Substitutions in a minibinder directed at an SCP2 sterol-binding domain-containing protein

The target was an SCP2 sterol-binding domain-containing protein from Actinomycetes.

Target sequence: MNATPASGAGGQEAVQRSLENLASRLEKTRGLRDGHALLHLSGAGGGTYVLSTQRGEAAVSRSEAGAVRSDEPPVVEVMGDAETVRAILDGEIDARERFLQGGLQVRGDLRYLSDVALELGLLKHPL

Starting binder sequence: MSEALARLIEKVKEYYEGGDKSPDARIRVLEAIQEVWWEFEQNGIEEEYGISLEELRRIAREVMA

Backbone model:
């Protein structure tokens, strides 16, 4: 008998999977910096996700709500709805439009984010 | 007025009144907008900032047009 994932747990698994796919693609980009990105996601599938990059390797983990485990400031920090972020990462929603509408809040090095997103195909034009 | 809003006002003025419309100039305006959006989301009190979310969206779209 196959277990049917609960809606809340399924949302977190979907977000984690999308971020792990992003991490694999990031390992192939040219301008990848060591550090981390923090994603504070709300709604179903929410939580605080950490995308770490070190020496060309990338990994994703999820922290308990309100727990940040890094001593260094993130390169990029994102706040937004978890389903929106998942949909952006999976190519279902346009990232640039959501960024310009204020539906996705981003802090940190926007130039770096723009350059990486262009190489990944998440943006067609720089910010 | 918050520091983020003051910085946004300054960057918008520099962008529209200055001659530099380069990608770097656009990014500086967008960074300032994002800091104000971040404060709105964290604080949940848009009316205390003297600028509306709609106005921020309009500026962002115009800068990126």
């Amino acid at each position: 008998m196959n277990a049917t994932p609960a809606s809340g747990a399924g949302g977190q698994e979907a977000v984690q999977r999308s971020l792990e796919n992003l991490a694999s693609r990031l390992e192939k980009t040219r301008g990848l910096r060591d550090g981390h990105a923090l994603l504070h996601l709300s709604g179903a599938g929410g939580g605080t996700y950490v995308l770490s990059t070190q020496r060309g390797e990338a990994a994703v983990s999820r922290s308990e709500a309100g727990a940040v485990r890094s001593d260094e400031p993130p390169v990029v920090e994102v706040m937004g709805d978890a389903e929106t972020v998942r949909a952006i990462l999976d190519g279902e929603i346009d990232a640039r439009e959501r960024f310009l509408q204020g539906g996705l809040q981003v802090r940190g090095d926007l130039r770096y984010l723009s350059d990486v997103a262009l190489e990944l195909g998440l943006l067609k034009h720089p910010l | 007025m918050s520091e983020a809003l003051a910085r946004l006002i300054e960057k918008v003025k520099e962008y529209y009144e200055g001659g530099d419309k380069s990608p770097d100039a656009r990014i500086r305006v967008l960074e300032a907008i994002q800091e104000v959006w971040w404060e709105f989301e964290q604080n949940g009190i848009e009316e205390e900032y003297g600028i509306s979310l709609e106005e921020l969206r309009r500026i962002a779209r115009e800068v990126m047009a």

All structures described here were modelled, and every effect on binding was a prediction drawn from them, not a measurement.

Trial 1 put glutamine in place of Asp24 and isoleucine in place of Gln34, both in the binder's second helix. Asp24 had formed a salt bridge with target Arg111, while Gln34 had rested against target Phe99 and Val106 and hydrogen-bonded to the Val106 backbone. The variant was predicted to bind worse than the starting design, which remained the incumbent, or best design so far. No reliable pose emerged. The missing charge or the branched isoleucine could have been responsible.

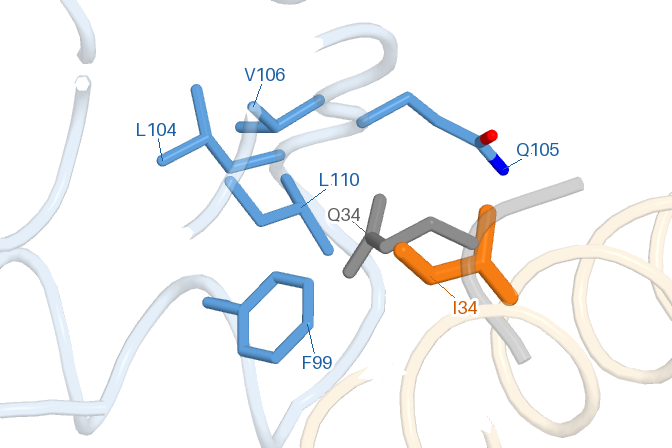
Isoleucine (orange, the new side chain) in place of Gln34 (gray, the old), with target Phe99, Val106 and Leu110 in blue. The close-ups each come from a single predicted structure, whose polar contacts are dashed; a bond that most other predictions lack is treated as absent in the text.

Trial 2 placed leucine at Gln34 and tyrosine at Trp37, whose ring had lain against target Leu100, Gln101 and Gly102. The pair was expected to reduce affinity and was dropped. The binder again lacked a dependable placement, so the contacts offered no explanation.

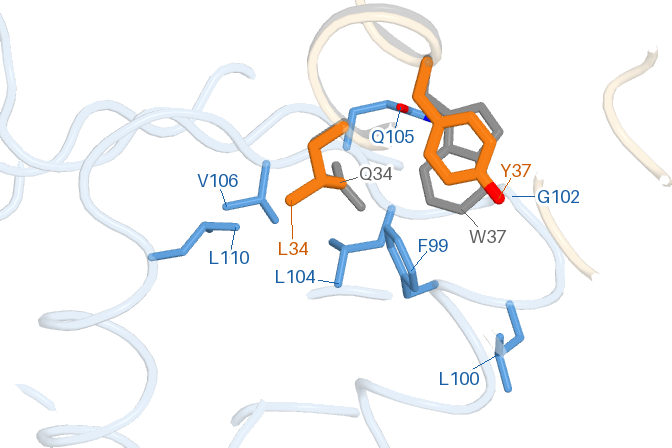
Leucine in place of Gln34 and tyrosine in place of Trp37, with target Phe99, Leu100, Gly102 and Val106.

Trial 3 tested aspartate alone in place of Gln34, beside target Phe99 and Val106. By the model, this variant was far less likely to bind, and it was rejected. Its pose was uncertain, but a carboxylate would probably be costly to bury against these nonpolar side chains.

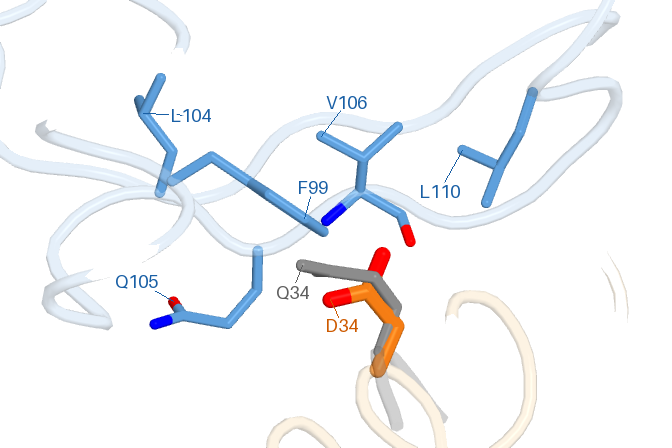
Aspartate in place of Gln34, with target Phe99, Val106 and Leu110.

Trial 4 introduced glutamine in place of Trp37, the neighbor of target Leu100 to Gly102, and glycine in place of Tyr49, a loop residue with no lasting target contact. The modelled interaction became stronger, and this design became the incumbent. Neither new residue held a consistent contact. Elsewhere, binder Ile27 reached target Arg111, and binder Glu31 hydrogen-bonded to the target's Leu110 backbone while approaching the like-charged Asp109. Binder Arg57 lost its hydrogen bond to target Gln101. The binder may have settled differently, though neither substitution could be credited individually.

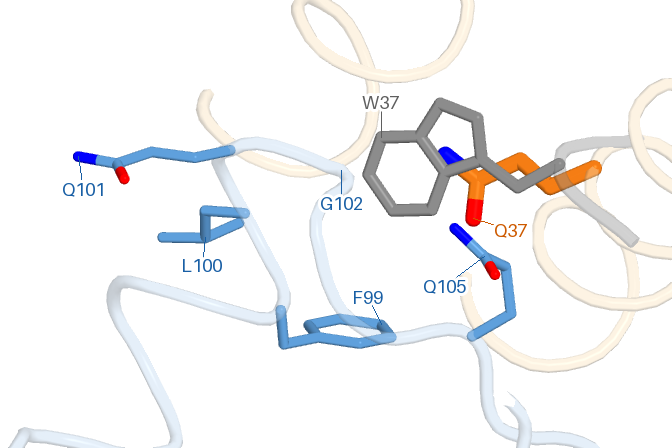
Glutamine in place of Trp37, with target Leu100, Gln101 and Gly102.

Trial 5 shortened two side chains, with alanine in place of Leu30 and aspartate in place of Glu35. Leu30 had touched target Leu127, and Glu35 had made a salt bridge with target Arg107. The variant was predicted to bind much worse and was discarded. No trustworthy pose was found. Lost nonpolar bulk and an acid too short to reach Arg107 were both plausible causes.

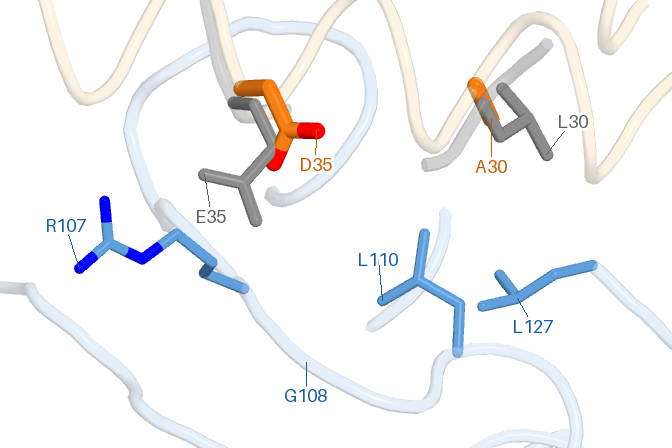
Alanine in place of Leu30 and aspartate in place of Glu35, with target Arg107 and Leu127.

Trial 6 put alanine in place of Gln34, which still touched target Phe99 and hydrogen-bonded to the Val106 backbone. This single substitution was expected to enhance affinity greatly and was carried forward. Ala34 touched only Phe99. Binder Ile27 and Leu30 left target Leu127, and binder Glu35 lost its salt bridge, so added contacts could not account for the gain. A small, uncharged, helix-favoring residue probably let the helix sit more comfortably against the target, a reading consistent with the earlier isoleucine, leucine and aspartate variants.

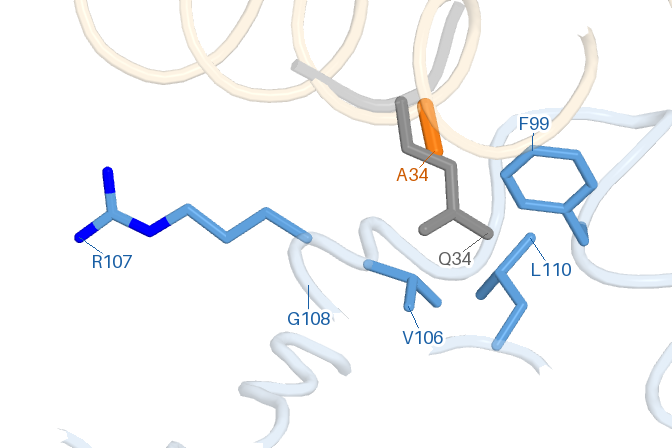
Alanine in place of Gln34, with target Phe99, Val106 and Arg107.

Trial 7 used arginine in place of Ile27, which had contacted target Leu110 and Arg111, and proline in place of Glu41, which had contacted target Gln105. The combination was expected to hurt binding and was not kept. Arg27 retained both neighbors and binder Leu30 gained nonpolar contacts, but Pro41 had no stable partner. A positive charge beside target Arg111 may have been unfavorable, as may a proline within the helix.

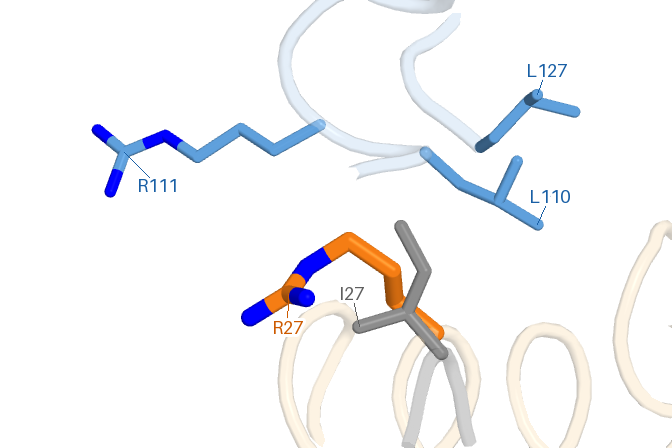
Arginine in place of Ile27, with target Leu110, Arg111 and Leu127.

Trial 8 placed arginine at Pro23, which had no regular target contact, and leucine at Met64, a third-helix residue lying against target Phe99 and Leu100. Predicted binding was essentially unchanged, and the incumbent stood. Arg23 formed a salt bridge with target Asp115 and hydrogen bonds to Ser114 and the Leu127 backbone, but lay close to the positive Arg111. Leu64 contacted target Arg96, Leu100 and Leu127. Charge repulsion, or the loss of binder contacts from Ile27 to Leu110 and from Ala34 to Phe99, may have offset these additions.

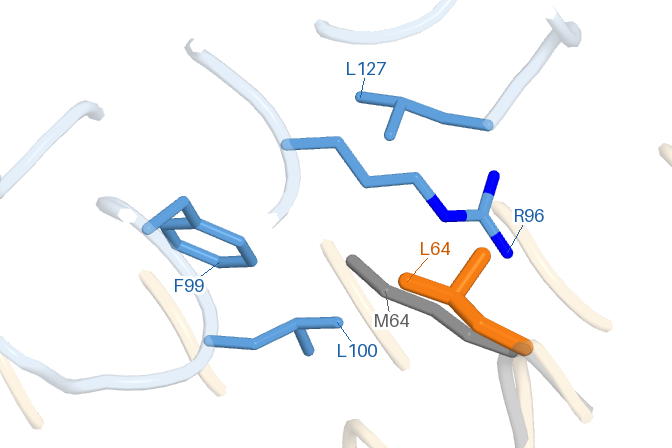
Leucine in place of Met64, with target Arg96, Phe99, Leu100 and Leu127.

Trial 9 combined glutamine in place of Glu31 with aspartate in place of Ala34. Glu31 had hydrogen-bonded to the target's Leu110 backbone near Asp109, and Ala34 had touched target Phe99. The modelled interaction became far weaker, and both substitutions were abandoned. The pose was unresolved. Aspartate at position 34 was the likelier cause, since it had been strongly unfavorable on its own in trial 3.

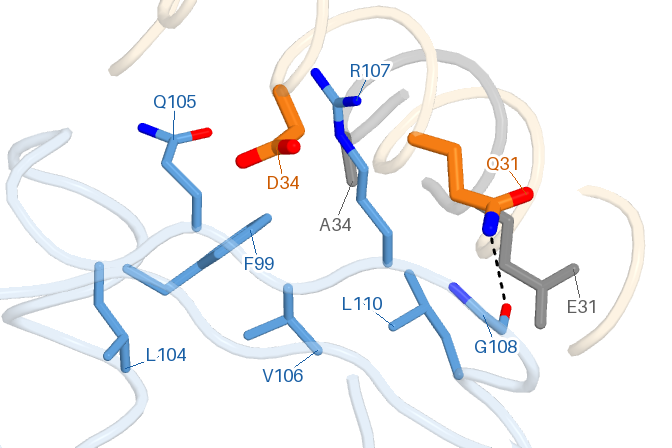
Glutamine in place of Glu31 and aspartate in place of Ala34, with target Phe99, Val106 and Leu110.

Trial 10 introduced glutamine in place of Arg26, which had only grazed target Leu127, and aspartate in place of Glu35, which had rested on target Arg107. The model rated the variant less likely to bind, and it was set aside. Gln26 made no persistent contact and Asp35 merely brushed target Val106 to Gly108, although binder Met64 gained contact with target Arg96. Together with trial 5, this suggested that position 35 needed glutamate's reach, but aspartate was never tested there alone.

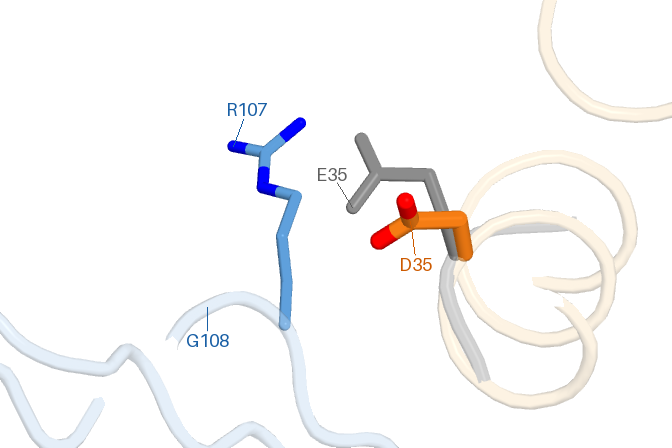
Aspartate in place of Glu35, with target Arg107 and Gly108.

Trial 11 put tryptophan in place of Glu31, the partner of the target's Leu110 backbone, and leucine in place of Gln37, which by then touched target Phe99. The variant was predicted to bind worse and was rejected. Trp31 spread over target Gly108, Asp109 and Leu110 and hydrogen-bonded to the Gly108 backbone, while Leu37 stayed on Phe99. The larger ring possibly failed to compensate for the lost hydrogen bond to Leu110, although the leucine's share was unknown.

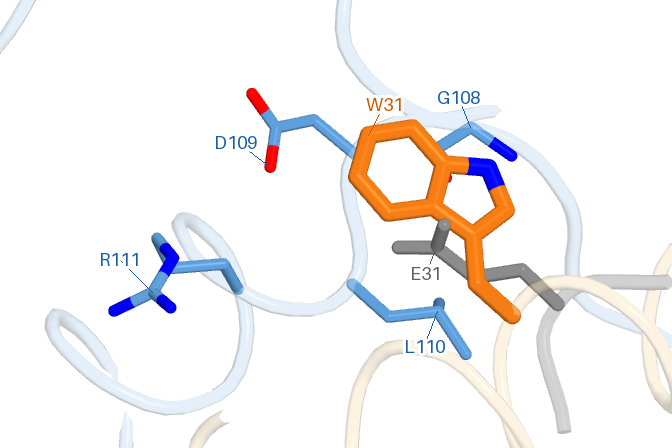
Tryptophan in place of Glu31, with target Gly108, Asp109 and Leu110.

Trial 12 paired arginine in place of Pro23, which lacked a target partner, with lysine in place of Ala60, a third-helix residue at the fringe of target Phe99 and Leu100. The pair was expected to help binding and entered the incumbent. Arg23 made the same contacts as in trial 8. Lys60 lay along Phe99 and Leu100 and hydrogen-bonded to the Phe99 backbone, a suitable use of its long carbon chain and terminal amine. Binder Ala34 shifted from target Phe99 to Arg107, Glu35 recovered its salt bridge, and Ile27 regained target Leu127. Because Arg23 had brought no predicted gain alongside Leu64, the lysine probably mattered, either alone or together with the arginine.

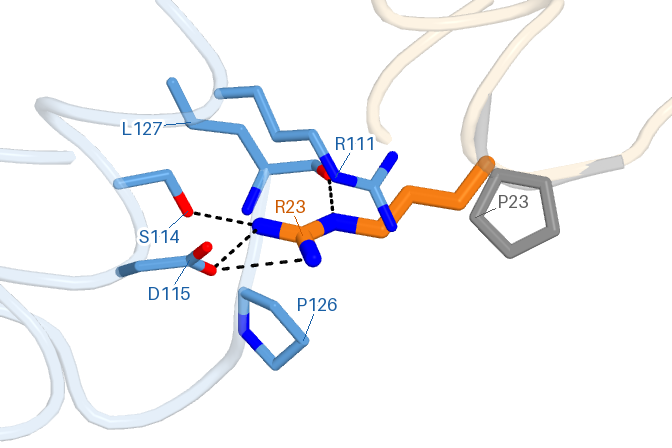
Arginine in place of Pro23, with target Arg111, Ser114, Asp115 and Leu127.

Trial 13 tested leucine alone in place of Met64, which now touched target Arg96, Phe99, Leu100 and Leu127. The modelled interaction was about as strong as before, and methionine was retained. Leu64 kept the backbone hydrogen bond to Arg96 and packed against Phe99 and Leu127. Either nonpolar side chain apparently covered this patch adequately.

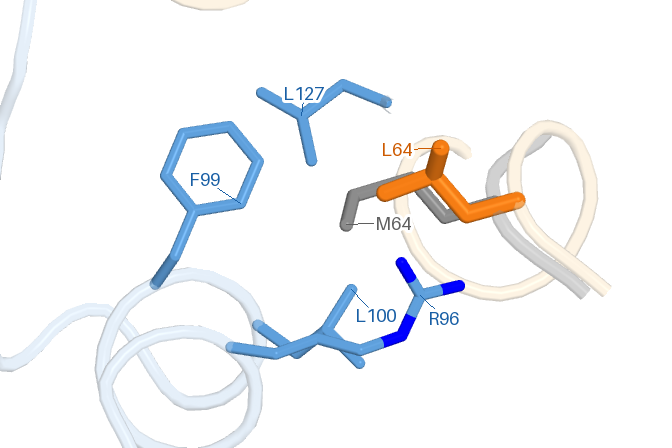
Leucine in place of Met64, with target Arg96, Phe99, Leu100 and Leu127.

Trial 14 repeated leucine in place of Met64, at that same patch, and added arginine in place of Lys21, a loop residue with no sustained target contact. No appreciable change in affinity was expected, and neither was adopted. Leu64 behaved as in trial 13, while Arg21 preserved the charge and found no partner, which probably explained the lack of effect.

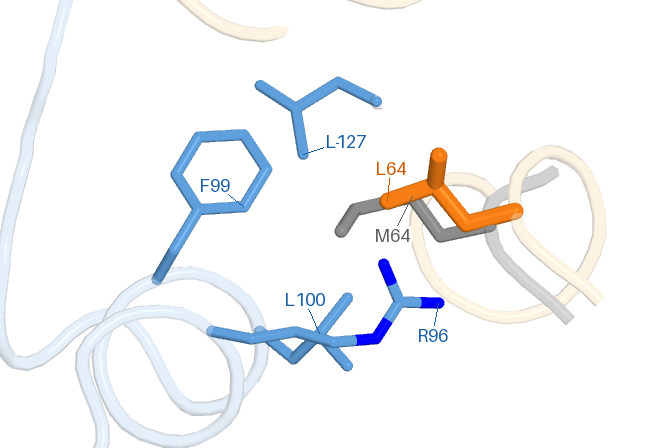
Leucine in place of Met64, shown beside target Arg96, Phe99, Leu100 and Leu127.

Trial 15 placed leucine at Gln37 and phenylalanine at Glu41, both of which lay against target Gln105. By the model, the variant was about as likely to bind as the incumbent, which was kept. Leu37 only skimmed Gln105. Phe41 contacted Gln105 and target Met79, while binder Gln42 lost Met79. One contact seemed to have been traded for another.

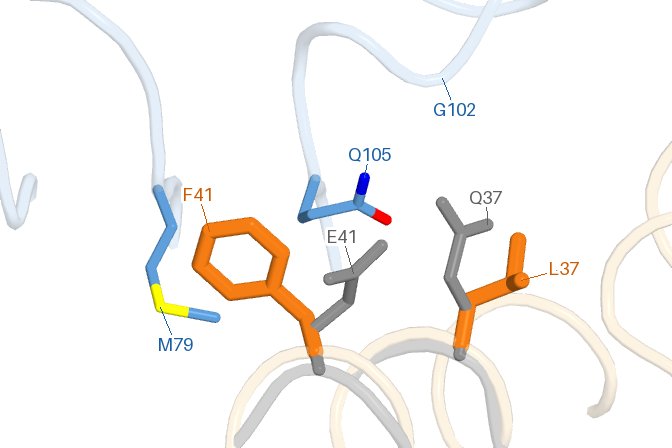
Leucine in place of Gln37 and phenylalanine in place of Glu41, with target Met79, Gly102 and Gln105.

Trial 16 used glutamate in place of Asp24, the salt-bridge partner of target Arg111, and asparagine in place of Ile27, which had nestled among target Leu110, Arg111 and Leu127. The pair was expected to reduce affinity sharply and was discarded. Glu24 preserved the salt bridge, whereas Asn27 left Leu110 and scarcely reached the other two residues. New hydrogen bonds from binder Arg26 and Gln37 to the target backbone did not compensate. The likeliest cause was the loss of nonpolar packing at position 27, in keeping with trial 7.

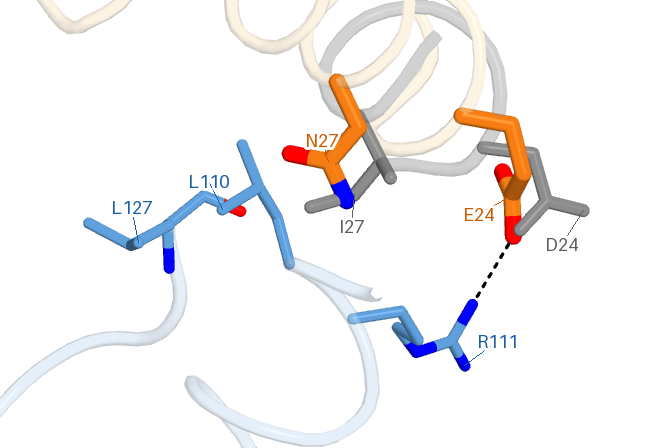
Glutamate in place of Asp24 and asparagine in place of Ile27, with target Leu110, Arg111 and Leu127.

Trial 17 put tyrosine in place of Trp38, which had spanned the target's strands at His40, Glu77 to Met79 and Gln105 to Arg107. The variant was predicted to bind about equally well, and tryptophan stayed. Tyr38 touched only Arg107, and binder Glu35, Glu41 and Gln42 also lost packing contacts. The contacts did not explain why so much could be given up at so little predicted cost.

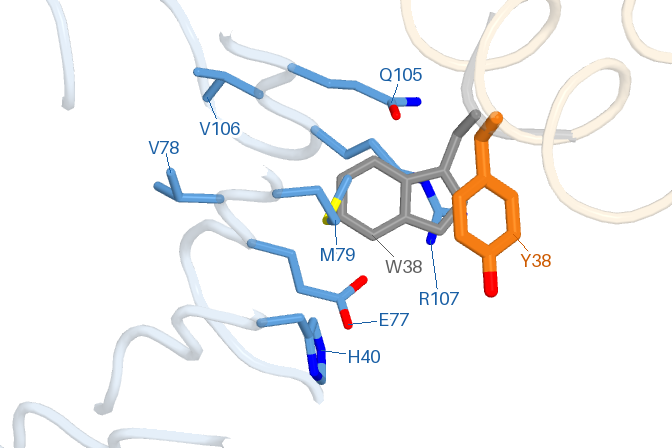
Tyrosine in place of Trp38, with target His40, Glu77, Met79, Gln105 and Arg107.

Trial 18 introduced leucine in place of Gln42, which had touched target Met79. The substitution was expected neither to help nor to hurt, and was not taken up. Leu42 had no consistent target contact, suggesting that the Met79 contact contributed little.

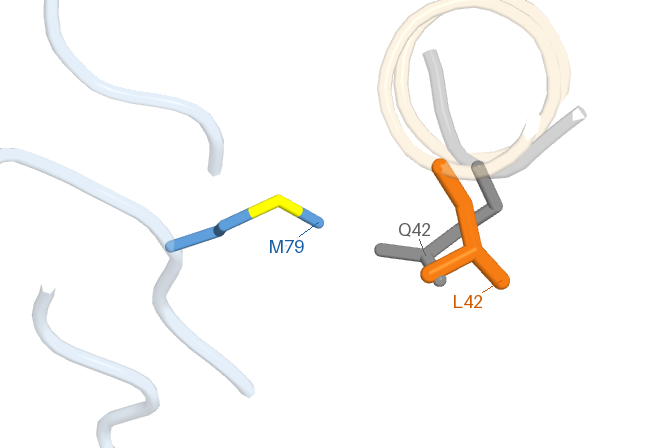
Leucine in place of Gln42, with target Met79.

Trial 19 put aspartate in place of Glu41, which had leaned on target Gln105. The modelled interaction barely changed, and the incumbent was retained. Asp41 hydrogen-bonded to Gln105, while binder Gln42 lost target Met79. As in trial 15, this end of the interface appeared tolerant.

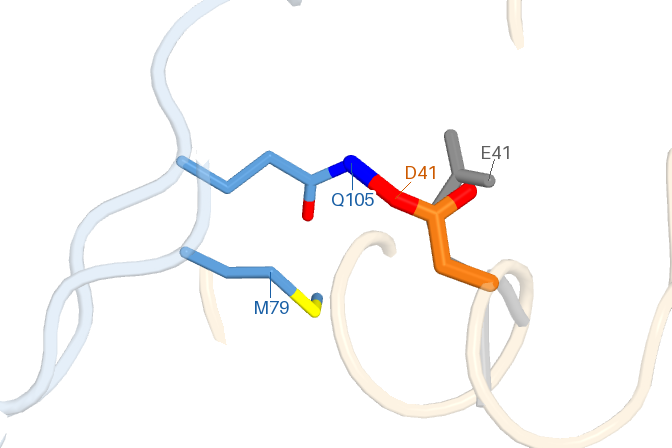
Aspartate in place of Glu41, with target Met79 and Gln105.

The best design overall came from trial 12 and carried Arg23, Ala34, Gln37, Gly49 and Lys60. It was predicted to bind far better than the starting design, and its interface was modelled with confidence.

Final binder sequence: MSEALARLIEKVKEYYEGGDKSRDARIRVLEAIAEVQWEFEQNGIEEEGGISLEELRRIKREVMA

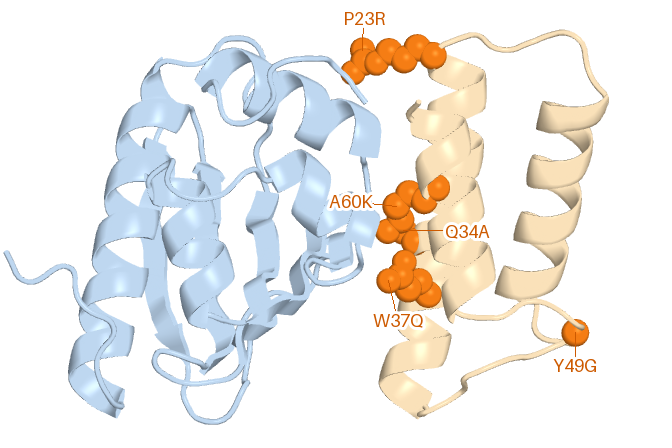
The whole final complex, with the target in pale blue, the binder in pale orange and the side chains that differ from the start as orange spheres.

Overall, the predictions favored a small, uncharged residue at binder position 34, facing target Phe99 and Arg107, and this was the clearest individual preference. Evidence from paired substitutions supported nonpolar Ile27 against target Leu110 and Leu127, Glu31 at the Leu110 backbone and Glu35 reaching Arg107. Binder position 24 was acidic in every improved design and paired with target Arg111. The predictions also favored Arg23 near target Asp115 together with Lys60 along Phe99 and Leu100, and Gln37 together with Gly49. Binder position 64 accepted methionine or leucine, position 38 accepted tryptophan or tyrosine, and positions 41 and 42 were fairly permissive. The main thing to avoid was aspartate at position 34. On less direct evidence, the predictions also disfavored isoleucine or leucine there, polar or charged residues at 27, alanine at 30, tryptophan at 31, aspartate at 35 and proline at 41.